The target was a Clp R domain-containing protein from Kitasatospora, and the sequence used may represent a single domain of it. Its site combined an aspartate-rich helix near the N terminus with a second helix and neighbouring loops.

Target sequence: MTEHTLAPTDGPDALDDLLDAARAGTVERGHNEVATGHLLLALHGQVPGVAPGALAEAVGRSLAAHTWSRFPVPAGEFPPLSRYAGEVHQRLADGGPGPLAARLPPAVLECEPSGPGRLALHALGLTTRRAHRELVSAAAGRVSAPAGRRAGARRGRSRPAW

Starting antibody Fv: VH: QVQLQESGPGLVKPSQTLSLTCTVSAYSIGGVIKFNWIRQHPGKGLEWIGYISNDGDTNYNPSLKSRVTISRDTSKNQFSLKLSSVTAADTAVYYCARKRLLSLLRSWGQGTTLTVSS VL: DIQMTQSPSSLSASVGDRVTITCRASQNIYSNLAWYQQKPGKVPKPLIYSANLRSSGVPSRFSGSGSGTDFTLTISSLQPEDVATYFCHQGNSDSYTFGAGTKLELK

Binder residues are marked HC (heavy chain) or LC (light chain), and unmarked residues belong to the target. Numbering is sequential along each chain and follows no antibody scheme. All structures and effects on binding were computed, not measured, and reflect how a structure prediction model rated the interface.

In the starting model, CDR-H3 lay against D13, D16, D17 and D20 of the acidic helix. The light chain contacted the same helix, the loop around G76 and E77, and the helix bearing H89 to D94. Each round introduced substitutions into the incumbent, the best design so far, and was judged against it.

In round 1, LC N52→S scored level with the incumbent and was not kept. This CDR-L2 position hydrogen-bonded to Q90 through its backbone, and serine did the same, which probably explains why the side chain mattered little. Packing between HC Q1 and P12 disappeared at no evident cost.

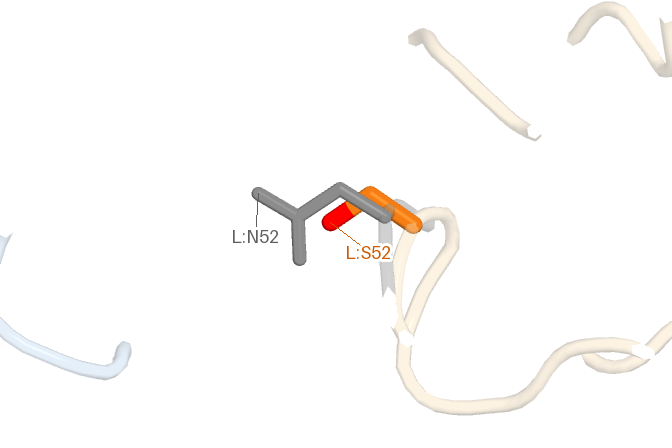
LC N52→S, with the old side chain in gray and the new one in orange; target residues, blue in close-ups, were too distant to be drawn here. Only one of the repeated predictions is pictured each time, with dashes for its possible hydrogen bonds; only those that persist from model to model count as bonds in the text.

Round 2 made HC R98→N, which scored about the same as the incumbent. The arginine, in CDR-H3, had formed a salt bridge with D13, whereas asparagine made no lasting contact. The bridge appeared dispensable in this setting, perhaps because HC R106 also paired with D13. The starting design remained in place.

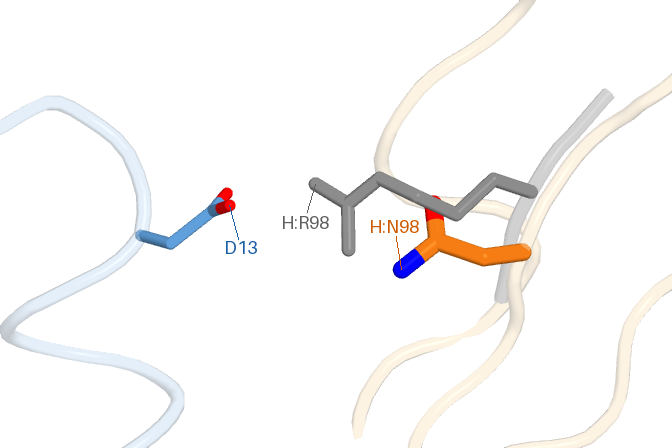
HC R98→N beside target residue D13.

Round 3 combined HC L101→K, HC L104→R and LC N32→H, and the result scored above the incumbent. In CDR-H3, HC L104 had only grazed D16, but arginine packed against it and formed a salt bridge, a natural match for an acidic surface. HC K101 gave up the leucine's packing on D20 and found no steady partner. In CDR-L1, LC H32 lost the asparagine's hydrogen bond to the G76 backbone and merely brushed G76, E77 and F78. The binder also shifted, and LC Y30 gained a hydrogen bond to the A75 backbone. The new charge pair was a plausible source of the gain, although no substitution was tested alone. All three were carried forward.

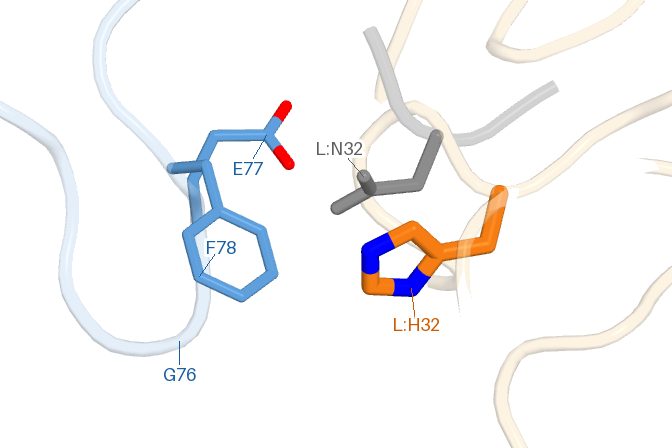
LC N32→H with target residues G76, E77 and F78.

With HC R106→G, round 4 scored above the incumbent and replaced it. This CDR-H3 arginine had packed against D13 and formed a salt bridge with it, while glycine scarcely reached it. Its neighbours, however, became more engaged: HC R104 gained a salt bridge with D13 and a hydrogen bond to the P12 backbone, and HC R98 gained a salt bridge with D17. LC Y30 lost its bond to A75. Removing a bulky, charged side chain may have let the other arginines settle more favorably along the helix.

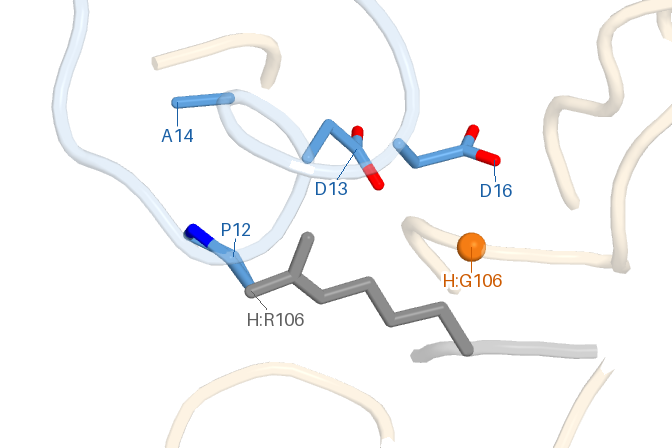
HC R106→G with target residues P12, D13, A14 and D16.

HC R98→S, in round 5, scored below the incumbent and was discarded. The arginine now bridged to D13 and D17, and serine held neither. The binder moved and HC R100 lost its salt bridge with D20; new contacts from LC Y30 to A75 and from LC S31 to E77 evidently did not compensate. Read alongside round 2, this suggested that HC R98 had become more important as the surrounding loop changed, though asparagine and serine might also differ in their effects.

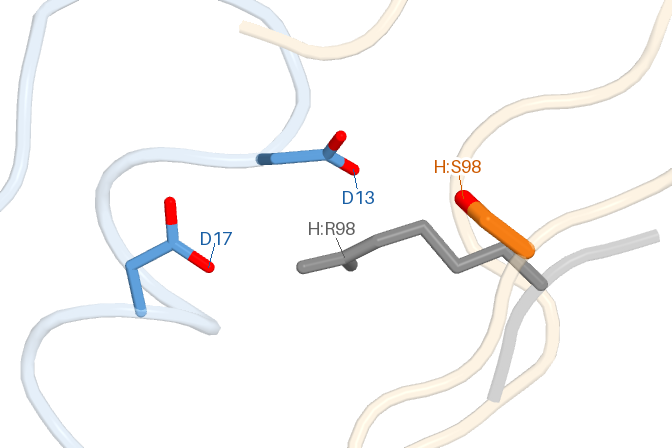
HC R98→S with target residues D13 and D17.

Round 6 introduced HC L102→F and scored above the incumbent. The CDR-H3 leucine had rested against R23 and F78, with a backbone hydrogen bond to R23. Phenylalanine preserved these contacts and extended the packing to D20, A24 and V27, while its backbone and that of HC K101 gained hydrogen bonds to D20. The broad aromatic ring probably covered the nonpolar patch formed by A24, V27 and F78 more fully, helping to seat the loop. The substitution was retained.

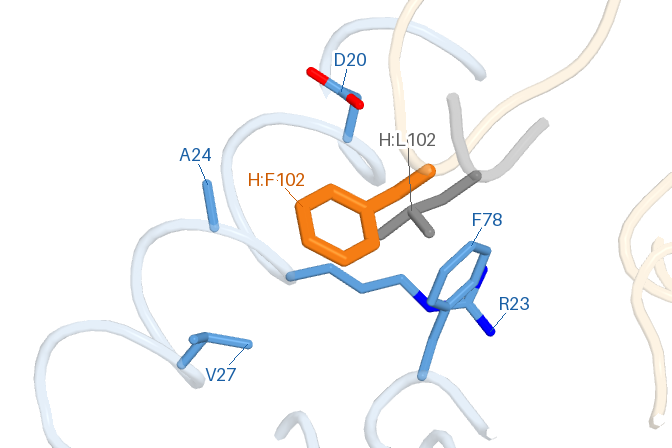
HC L102→F with target residues D20, R23, A24, V27 and F78.

In round 7, LC S56→A scored on a par with the incumbent, which was left unchanged. Either residue at this CDR-L2 position only skimmed P12 and A93, so the serine hydroxyl seemed to contribute little. HC Q1 packed against P12 again, without apparent benefit.

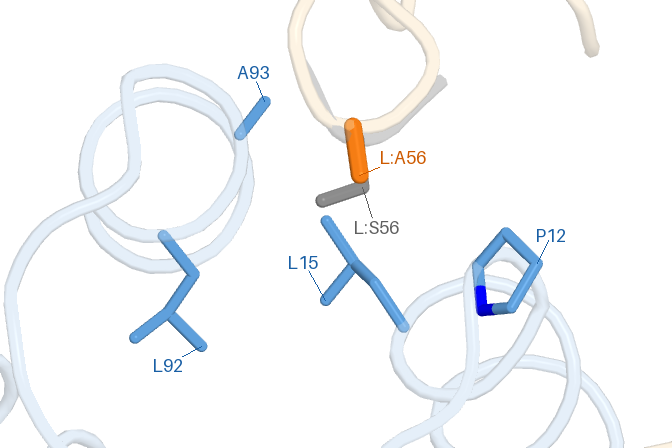
LC S56→A with target residues P12, L15, L92 and A93.

The round 8 design, carrying HC R100→G, LC Y49→R and LC R54→A, scored far below the incumbent. In CDR-H3, HC R100 had made packing contacts and salt bridges with D17 and D20, of which glycine left only a faint touch on D20. The framework residue LC Y49 had packed against D16, L19 and H89 and hydrogen-bonded to D16 and H89. Arginine there formed a salt bridge with D16 and kept the bond to H89, but lost the H89 packing and brought positive charge close to R23. In CDR-L2, LC A54 lacked the former salt bridge with D94 and backbone bond to Q90. The binder shifted, and HC R104 lost its D13 bridge and D16 packing, although the HC S103 backbone gained a bond to D20. The decline could not be assigned to any one substitution, and none was kept.

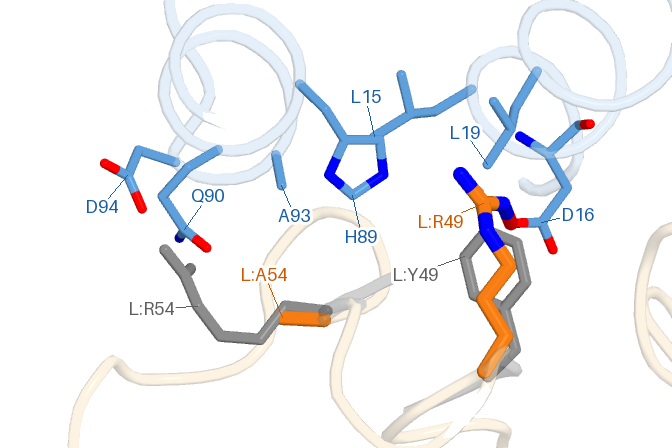
LC Y49→R and LC R54→A with target residues including D16, L19, H89, Q90 and D94.

Round 9 tested HC G106→Y, which scored below the incumbent. Tyrosine added packing on D13 and a hydrogen bond to D17 where glycine had made almost no contact, but HC R104 lost its salt bridge with D13. That bridge had also been absent with arginine at HC position 106. Both large side chains may therefore have obstructed a more useful neighbour, and the glycine stayed.

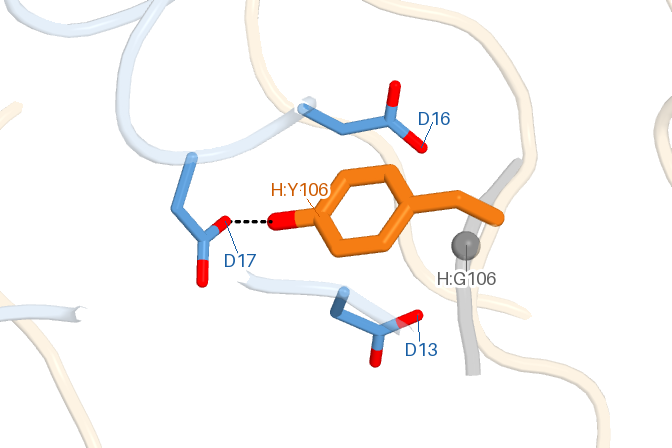
HC G106→Y with target residues D13, D16 and D17.

LC Y30→F left the score essentially unchanged in round 10 and was not adopted. The CDR-L1 tyrosine had lain against A75, G76 and E77, and phenylalanine still covered G76 and E77. Neither the hydroxyl nor the A75 contact appeared important.

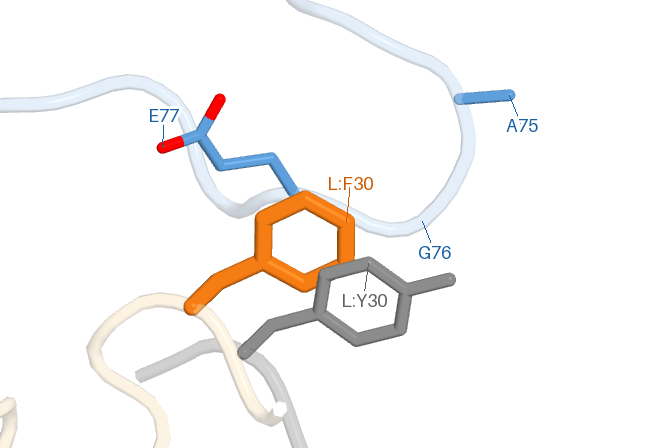
LC Y30→F with target residues A75, G76 and E77.

In round 11, LC Y49→W scored below the incumbent, so tyrosine was retained. Tryptophan kept the hydrogen bond to D16 and the packing on D16 and L19, but neither bonded to nor packed against H89. Tyrosine seemed to have the shape and hydroxyl placement needed to span the two helices. The arginine of round 8 had likewise failed to pack against H89.

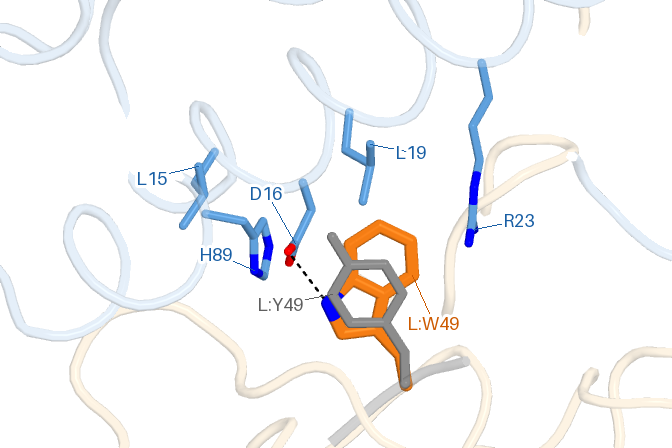
LC Y49→W with target residues L15, D16, L19, R23 and H89.

Round 12 brought together HC F102→E, LC S55→G and LC S56→D, and scored far below the incumbent. HC E102 still packed against F78 but lost the rest of the phenylalanine's packing and its backbone bonds to D20 and R23. In CDR-L2, LC G55 remained marginal, like the serine before it, while LC D56 gained packing on L15 and a salt bridge with the target's R103. Also lost were the HC K101 bond to D20, the HC R104 bridge to D13 and LC L53 packing on L81. Replacing an aromatic ring with a carboxylate beside an acidic helix was a likely cause, although the light-chain changes may have contributed. All three were dropped.

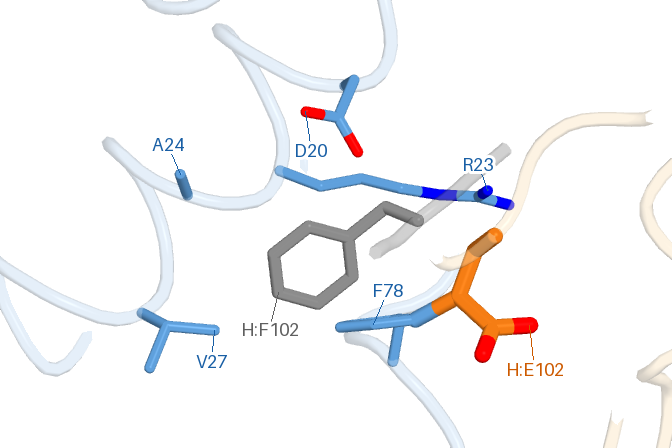
HC F102→E with target residues D20, R23, A24, V27 and F78.

For LC R54→D in round 13, the score was comparable to that of the incumbent, which stood. Aspartate hydrogen-bonded to Q90, in place of the arginine's backbone bond, but turned the salt bridge with D94 into a close approach of like charges. The contacts did not fully explain this tolerance; the D94 bridge may simply have been worth little.

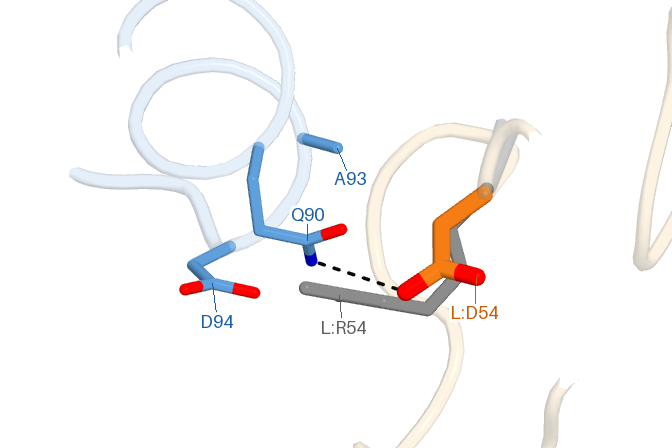
LC R54→D with target residues Q90, A93 and D94.

Round 14 made LC Y30→M, which scored neither clearly above nor below the incumbent and was not kept. Like phenylalanine, methionine packed against G76 and E77 and let go of A75, suggesting that this loop did not require an aromatic partner.

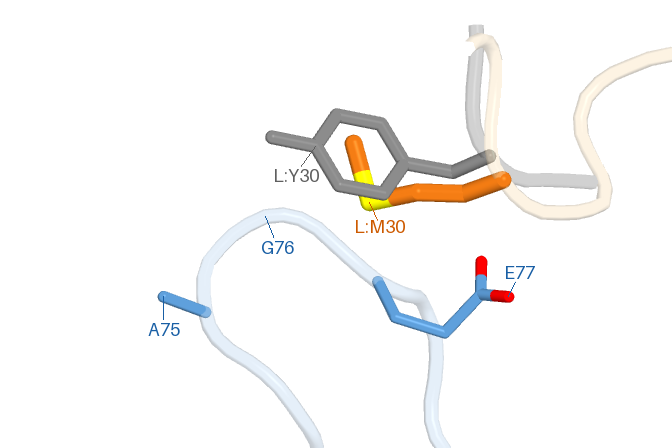
LC Y30→M with target residues A75, G76 and E77.

The best design overall was that of round 6, carrying HC L101→K, HC L102→F, HC L104→R, HC R106→G and LC N32→H. It scored far above the starting design, and its interface was predicted with confidence.

Final sequence: VH: QVQLQESGPGLVKPSQTLSLTCTVSAYSIGGVIKFNWIRQHPGKGLEWIGYISNDGDTNYNPSLKSRVTISRDTSKNQFSLKLSSVTAADTAVYYCARKRKFSRLGSWGQGTTLTVSS VL: DIQMTQSPSSLSASVGDRVTITCRASQNIYSHLAWYQQKPGKVPKPLIYSANLRSSGVPSRFSGSGSGTDFTLTISSLQPEDVATYFCHQGNSDSYTFGAGTKLELK

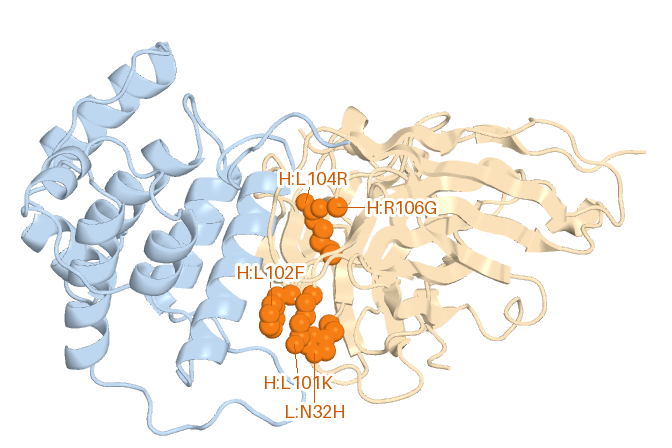
The whole final complex, with the target in pale blue, the binder in pale orange and side chains that differ from the start as orange spheres.

Taken together, the predictions favored a CDR-H3 that met the acidic helix with well-placed arginines: HC R98 at D13 and D17, HC R100 at D17 and D20, and HC R104 at D13 and D16. Of these, only HC R98 was varied alone. They also favored phenylalanine at HC position 102 over the A24, V27 and F78 patch, glycine at HC position 106, where it apparently left room for HC R104, and tyrosine at LC position 49 between D16 and H89. LC positions 30, 52, 54 and 56 tolerated the single substitutions tried. For predicted binding, the changes to avoid were bulk at HC position 106, removal of the established CDR-H3 salt bridges, loss of the H89 contact at LC position 49 and, less certainly, an acidic side chain at HC position 102.